# Designing a nanobody against a helical site on a clostridial InsH transposase domain

A helical surface that mixes oily side chains with serines, amides and charges poses a chemical problem: a binder must cover the nonpolar parts while repaying the polar ones for the water they lose. Here that surface belonged to a transposase InsH N-terminal domain-containing protein from Clostridia, and the binder was a 119-residue nanobody. All structures and binding changes came from computer prediction, and none was measured at the bench.

Target sequence: MLGAWRSHSDYQSFLVENIQPIYASDKNRVLQFSEALSKLYNLDLDVLKPVLEPYYSNTGSPAKNQPEVFRSFVLMSLLKCHSITKWVYMLHHDDLLCYMIGVSPDNIPGVGTHYDLINRL

Starting nanobody: QVQLVESGGGLVQAGGSLRLSCAASGYTSSIVWTGWYRQAPGKERELVAGIIVTSGKTYYADSVKGRFTISRDNAKNTVYLQMNSLKPEDTAVYYCAALVAGYIFFDYWGQGTQVTVSS

Co-folded model of the target and the binder:
């Protein structure tokens, strides 16, 4: 079953709240991702929740952070990374990438979590 | 495509108050964050206060906490900085800035307004 789903507006607030201190100290670090930031900020995944719900079982542990894993694949594609293992490594080494997908650096979806979404769809 | 105009600066005695305004025009629906920076002569520009449009969450630099309040009037597309208990070290040019999520994330800046706090 789908677990807790952070809404689009909550994601937008999370993103701005967390990138603003980085922008304040080093705006070029943030603005190098200006196109990806805008695409992720405007990507409303809430419309996908009812479409995705049938792909999740009604038993077992709730699938957490599904919009965040979706954004992870979107950002991975925008940055032209073709390896989930390499991508998860990059997430562990760059807090800005974590904020862009909607997670804190201490709650990064692992390689297995990424493959779980692929296999479900 | 966003213009920001500051107003409300001036000369004030220590302990006094000022209210700065930042009026936004243009494609304001894409503004995601607005804030106030200040720059004193010979110093780097520093973030003083900010507000996230969607949540209303605010940020304050430690040096102004409890003295300054940022607020937003969505109907007027205007952000305010209420500055109380002003000190000579608050003397600076105050700039309004906005982050805009249009085709790209981009920042827009006003021309600045001078705040001078005499002892």
């Amino acid at each position: 079953m789908l677990g807790a789903w952070r809404s689009h507006s909550d994601y937008q607030s999370f993103l701005v709240e967390n990138i603003q201190p980085i922008y304040a100290s080093d705006k070029n670090r943030v603005l190098q991702f200006s196109e990806a930031l805008s695409k992720l900020y405007n990507l409303d995944l809430d419309v996908l929740k009812p479409v995705l719900e049938p792909y999740y079982s009604n038993t077992g542990s709730p699938a957490k952070n599904q919009p965040e894993v979706f954004r992870s694949f979107v950002l991975m594609s925008l940055l032209k990374c073709h390896s989930i293992t390499k991508w998860v490594y990059m997430l562990h080494h760059d807090d800005l990438l974590c904020y862009m997908i909607g997670v804190s650096p201490d709650n990064i979806p692992g390689v297995g979590t990424h493959y779980d979404l692929i296999n479900r769809l | 495509q966003v213009q920001l105009v500051e107003s409300g600066g001036g000369l004030v005695q220590a302990g006094g108050s000022l209210r700065l305004s930042c009026a936004a025009s243009g494609y304001t629906s894409s503004i995601v964050w607005t804030g106030w920076y200040r720059q004193a002569p010979g110093k780097e520009r520093e973030l003083v206060a900010g507000i996230i449009v969607t949540s209303g969450k605010t940020y304050y630099a430690d040096s102004v906490k409890g003295r300054f309040t940022i607020s937003r009037d969505n109907a007027k597309n205007t952000v305010y900085l209420q500055m109380n208990s002003l000190k000579p070290e608050d003397t600076a040019v105050y700039y309004c800035a906005a982050l805009v999520a249009g085709y790209i994330f981009f920042d827009y800046w006003g021309q600045g307004t001078q705040v001078t706090v005499s002892s």

Residues are numbered sequentially along each chain, without an antibody numbering scheme, and substitutions always refer to the nanobody. In the starting model, CDR1 rested on target V16, Q20 and Y41, CDR2 met target S13, V16 and E17, and CDR3 spanned target I19 to Y41. This design was the first lead.

Trial 1. I104R and D107E changed CDR3, where I104 had packed on target S34 and E35, and D107 had lain against target Y23, hydrogen-bonding to it and forming a salt bridge with K27. Versus the current lead, the pair was predicted to bind better, and both were carried forward. R104 kept the same packing, E107 kept both polar links, and the nanobody gained hydrogen bonds to target E17 and N42. Arginine may suit the acidic neighborhood, and glutamate offers longer reach, but neither could be credited alone.

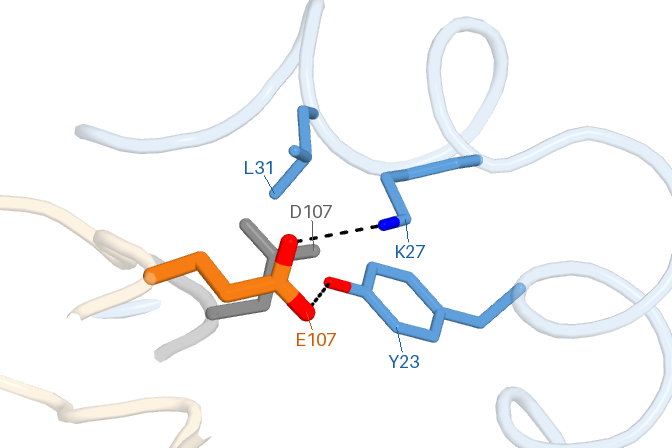
D107E near target Y23, K27 and L31, with the old side chain gray, the new one orange and target residues blue. Throughout, dashed lines are the polar contacts of just the one model drawn; the discussion ignores those that don't recur across predictions.

Trial 2. F105L replaced a CDR3 ring that packed on target S34, L37, S38 and Y41 and shared a backbone hydrogen bond with S34. In predicted binding, the variant was on par with the current lead, so F105 stayed. Leucine kept the backbone bond and traded target Y41 for L31, suggesting that aromaticity was dispensable.

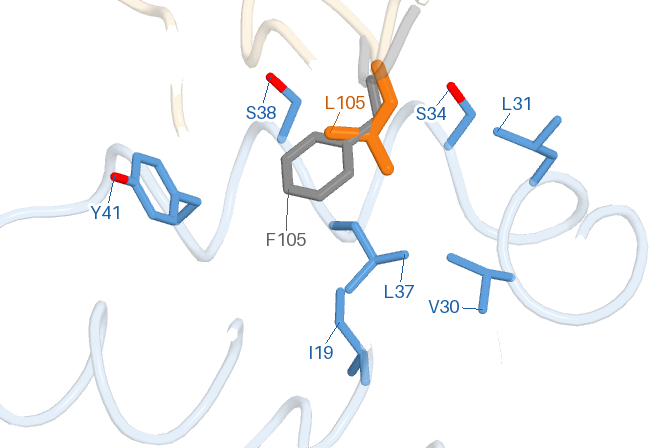
F105L among target I19, L31, S34, L37, S38 and Y41.

Trial 3. L99M and E107Y altered two CDR3 residues touching target Y23, L99 by packing and E107 by a hydrogen bond, alongside its salt bridge to target K27. This binder was expected to bind far less avidly than the current lead and was dropped. M99 moved to target I19 and Q20, while Y107 contacted Y23 but lost the salt bridge. Removing the carboxylate was a plausible cause, though methionine may have contributed.

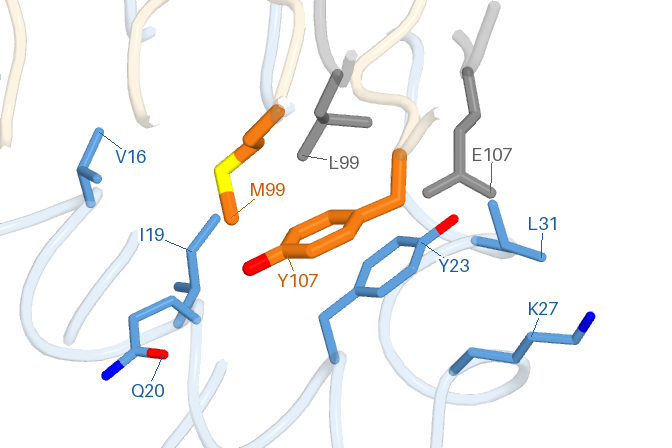
L99M and E107Y near target I19, Q20, Y23 and K27.

Trial 4. F105Y added a hydroxyl to the ring lying on target S34, L37, S38 and Y41. Modelled binding was far worse than the current lead's, and F105 remained. The variant could not be placed on the target with confidence, so it offered no contacts to interpret. A hydroxyl may have been costly to bury or too bulky to fit.

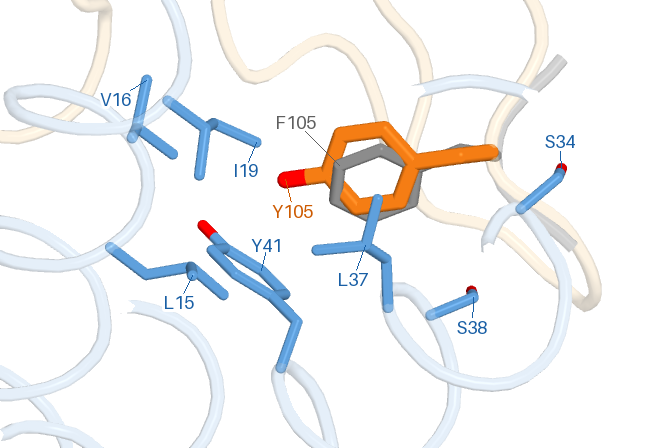
F105Y near target I19, S34, L37, S38 and Y41.

Trial 5. S55V replaced a CDR2 serine hydrogen-bonded to target E17, and G102F replaced a CDR3 glycine whose backbone bonded to target S38. Together they made the binder inferior to the current lead in predicted binding, and neither was kept. V55 only grazed target S13 and E17, F102 kept the backbone bond without adding packing, and nanobody A101 lost its bond to target N42. Either the missing hydroxyl or a less flexible loop could have been responsible.

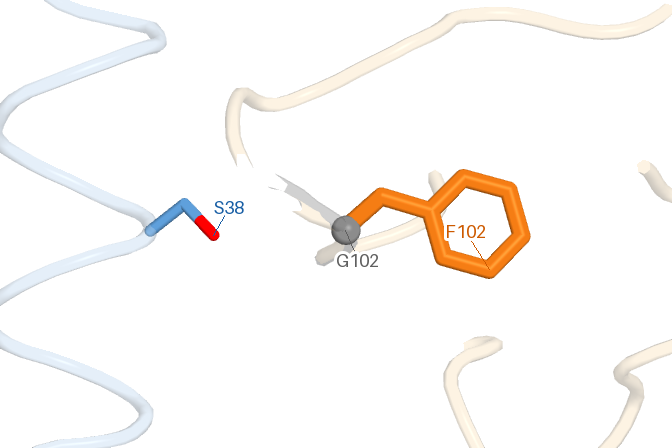
G102F beside target S38.

Trial 6. T54V exchanged a hydroxyl for a methyl at a CDR2 residue that packed on target S13. The binder was expected to bind more avidly than the current lead and replaced it. V54 spread its packing across target S9, Q12 and S13. Although these residues are polar, their carbon atoms probably offered a surface suited to valine.

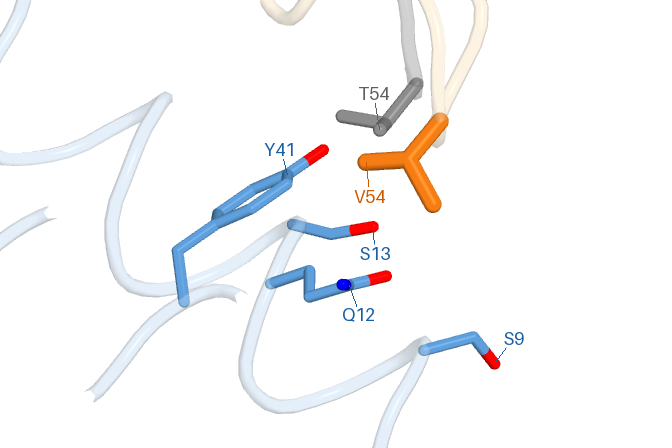
T54V beside target S9, Q12, S13 and Y41.

Trial 7. F105I put a branched side chain in place of the ring on target S34, L37, S38 and Y41. It was computed to bind about as well as the current lead and was not adopted. Like leucine, isoleucine reached target L31 and left Y41, again suggesting that several hydrocarbon shapes could serve.

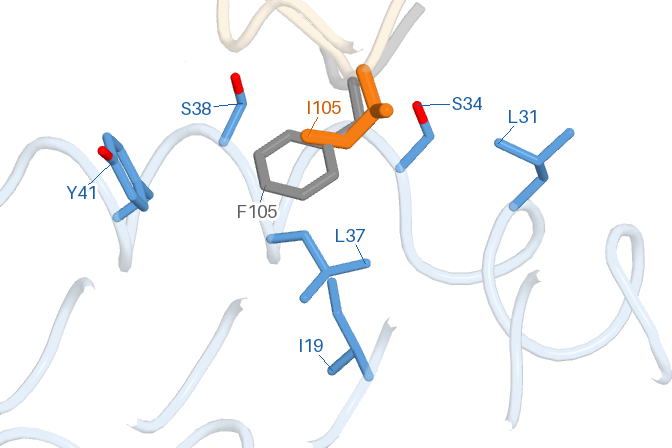
F105I among target I19, L31, S34, L37, S38 and Y41.

Trial 8. L99W enlarged a CDR3 residue that had packed only on target Y23. In predicted binding, this made the design superior to the current lead, and it was carried forward. W99 covered target V16, I19, Q20 and Y23. The broader nonpolar contact apparently outweighed losses elsewhere: nanobody F105 left target S38 and Y41, and E107 lost its salt bridge to target K27.

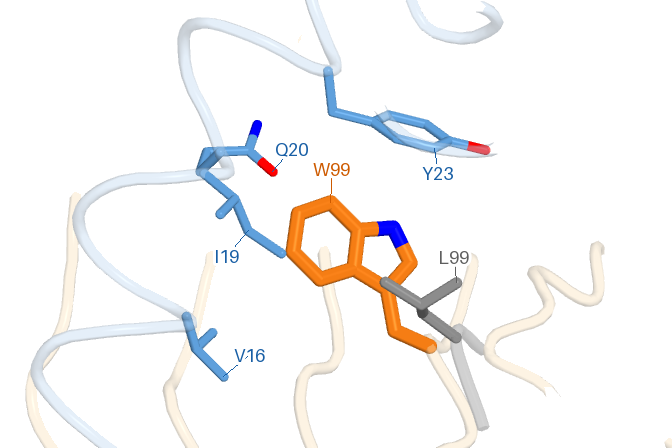
L99W against target V16, I19, Q20 and Y23.

Trial 9. S55D introduced a charge at the CDR2 serine, which by then hydrogen-bonded to target S13. The binder was expected to bind about as avidly as the current lead, so S55 stayed. Aspartate kept that bond, and its charge appeared to matter little.

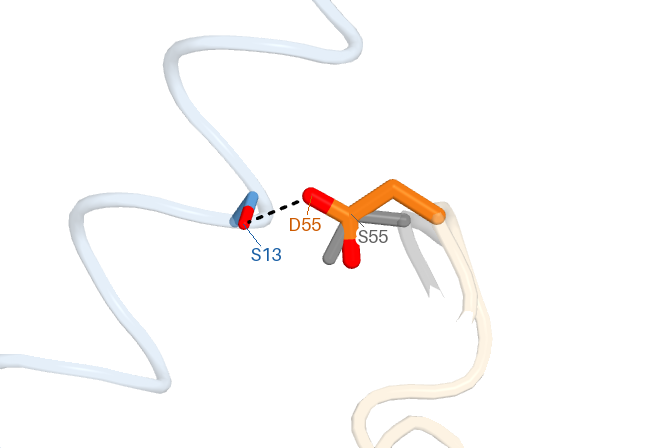
S55D beside target S13.

Trial 10. Y103L and E107Q changed a CDR3 tyrosine that skimmed target E35 and S38, and the glutamate that packed on and hydrogen-bonded to target Y23. The pair was predicted to bind worse than the current lead and was discarded. L103 remained peripheral and Q107 kept both contacts, while nanobody Y59 left target E17 and F105 left target Y23. The lost charge may have mattered, but the contacts at the substituted positions did not explain the decline.

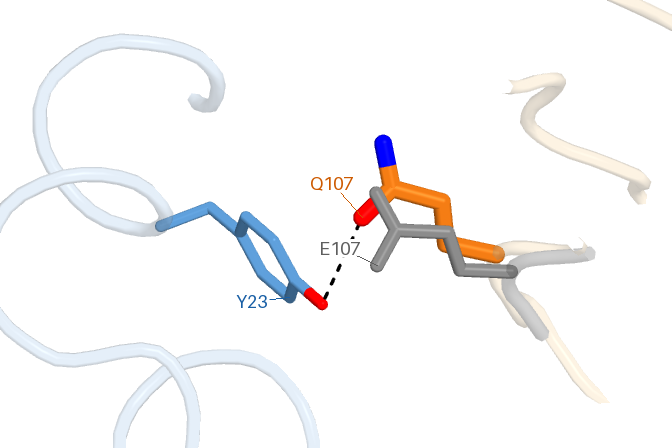
E107Q beside target Y23.

Trial 11. Y59F removed the hydroxyl from a CDR2 tyrosine that packed on and hydrogen-bonded to target E17. Modelled binding was on par with the current lead, which was retained. F59 kept the packing without the bond, so that bond probably contributed little, as is common where water competes.

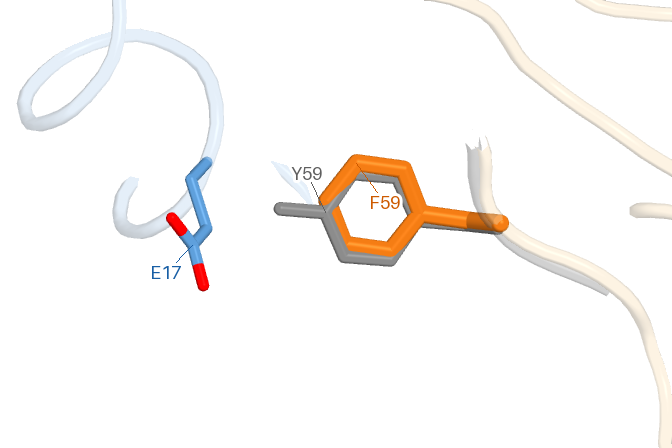
Y59F beside target E17.

Trial 12. E107M, made alone, replaced the carboxylate hydrogen-bonded to target Y23. This binder was expected to bind less avidly than the current lead, and E107 stayed. Methionine packed on target Y23 but lost the bond, and nanobody V32 and Y59 lost contacts too. Together with the glutamine and tyrosine variants, this suggested a preference for an acidic group.

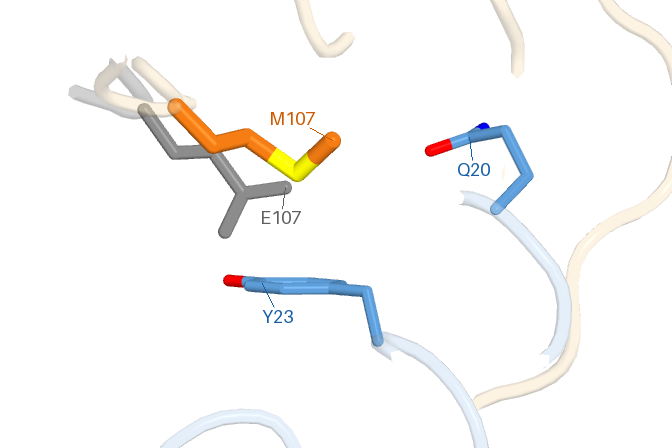
E107M near target Q20 and Y23.

Trial 13. Y59R replaced the tyrosine bonded to target E17, and Y103W enlarged the one skimming target E35 and S38. Versus the current lead, the pair was computed to bind about equally well, and neither was adopted. R59 only brushed target E17, Q20 and P21, forming no salt bridge, while W103 packed on target E35. Both positions seemed tolerant, although opposing effects could have cancelled.

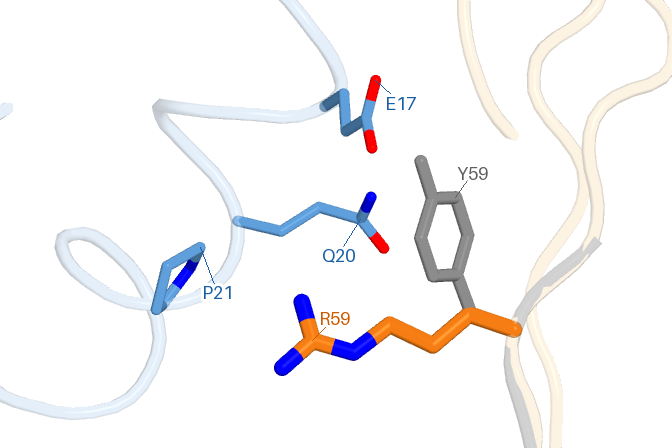
Y59R near target E17, Q20 and P21.

Trial 14. I52L altered a CDR2 residue packed on target S13, V16 and E17, while E107L replaced the glutamate bonded to target Y23. In predicted binding, the result was far inferior to the current lead and was set aside. Both leucines kept their packing partners, but the hydrogen bond to target Y23 vanished and nanobody V54 left target Q12 and S13. Altered branching may have shifted CDR2, compounding the loss of the carboxylate.

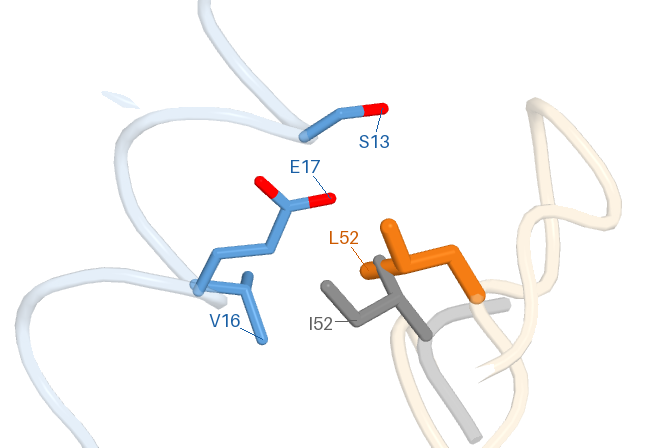
I52L against target S13, V16 and E17.

Trial 15. F105Y was tried with V54 and W99 in place, the phenylalanine now packing on target I19, Y23, L31, S34 and L37. The binder was expected to bind far less avidly than the current lead, so F105 stayed. Again no reliable bound arrangement emerged, consistent with a largely nonpolar pocket that could not accommodate the hydroxyl.

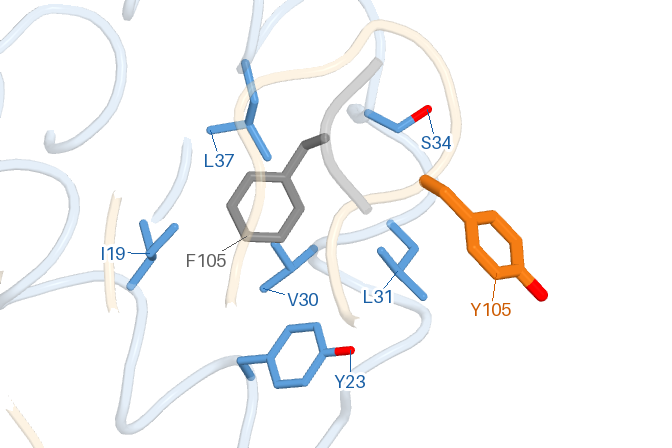
F105Y laid onto the earlier design's pose, among target I19, Y23, L31, S34 and L37.

Trial 16. V54T restored threonine where valine packed on target S9, Q12 and S13. Predicted binding was far worse than the current lead's, and V54 remained. T54 hydrogen-bonded to target S13 but gave up the packing, and nanobody K57 stopped packing on target E17. One hydrogen bond was apparently a poor exchange for that coverage, in agreement with trial 6.

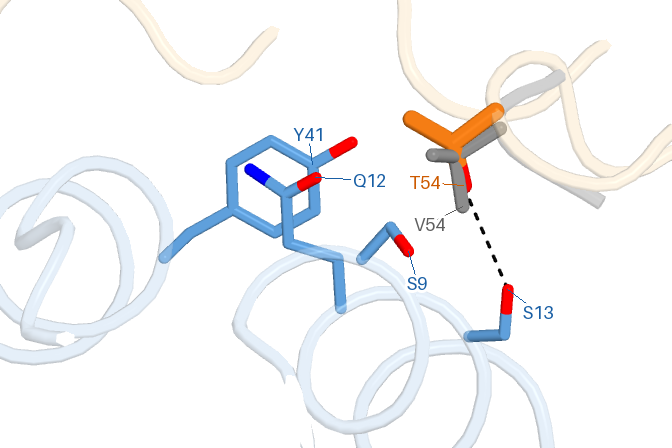
V54T beside target S9, Q12, S13 and Y41.

Trial 17. S55N placed an amide at the serine hydrogen-bonded to target S13. In modelled binding, the variant was on par with the current lead, which stood. Asparagine kept the bond, as aspartate had, suggesting that various small polar groups sufficed.

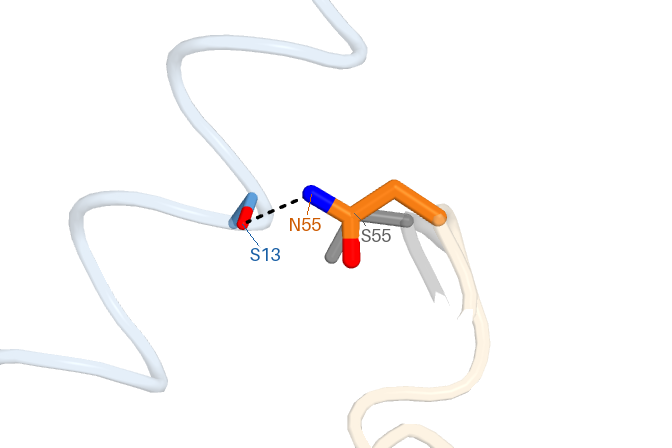
S55N beside target S13.

The best design carried T54V, L99W, I104R and D107E. It was predicted to bind far better than the starting nanobody, with a confidently modelled interface.

Final nanobody: QVQLVESGGGLVQAGGSLRLSCAASGYTSSIVWTGWYRQAPGKERELVAGIIVVSGKTYYADSVKGRFTISRDNAKNTVYLQMNSLKPEDTAVYYCAAWVAGYRFFEYWGQGTQVTVSS

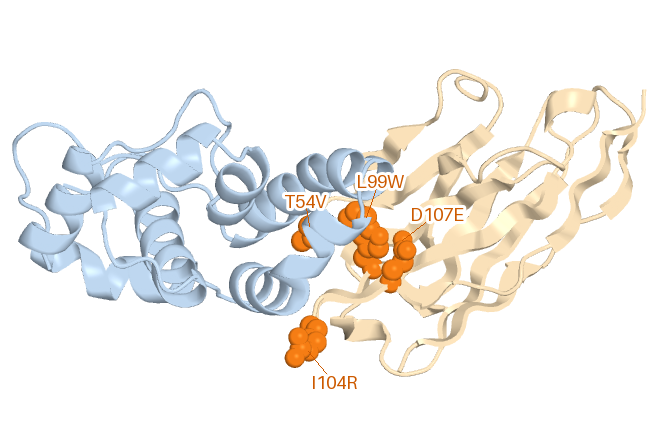
The final complex, with the target pale blue, the nanobody pale orange and side chains that differ from the start as orange spheres.

For this target, the predictions favored nonpolar packing at three nanobody positions: a broad tryptophan at 99 over target V16, I19, Q20 and Y23; valine at 54 against target S9, Q12 and S13; and a hydrocarbon at 105 beside target L31, S34 and L37. Phenylalanine served there, as did leucine and isoleucine before W99 was introduced. Nanobody V32, W33 and I52 added packing around target V16.

Among polar contacts, the predictions favored glutamate at nanobody position 107, bonded to target Y23. The final model also paired nanobody R104 with target E35 and K57 with target E17, and bonded the A101 and G102 backbone to target S38, though none of these was tested alone. Position 55 accepted small polar residues, and position 59 did not need its hydroxyl. The predictions argued most clearly against tyrosine at 105, threonine at 54 and uncharged replacements at 107.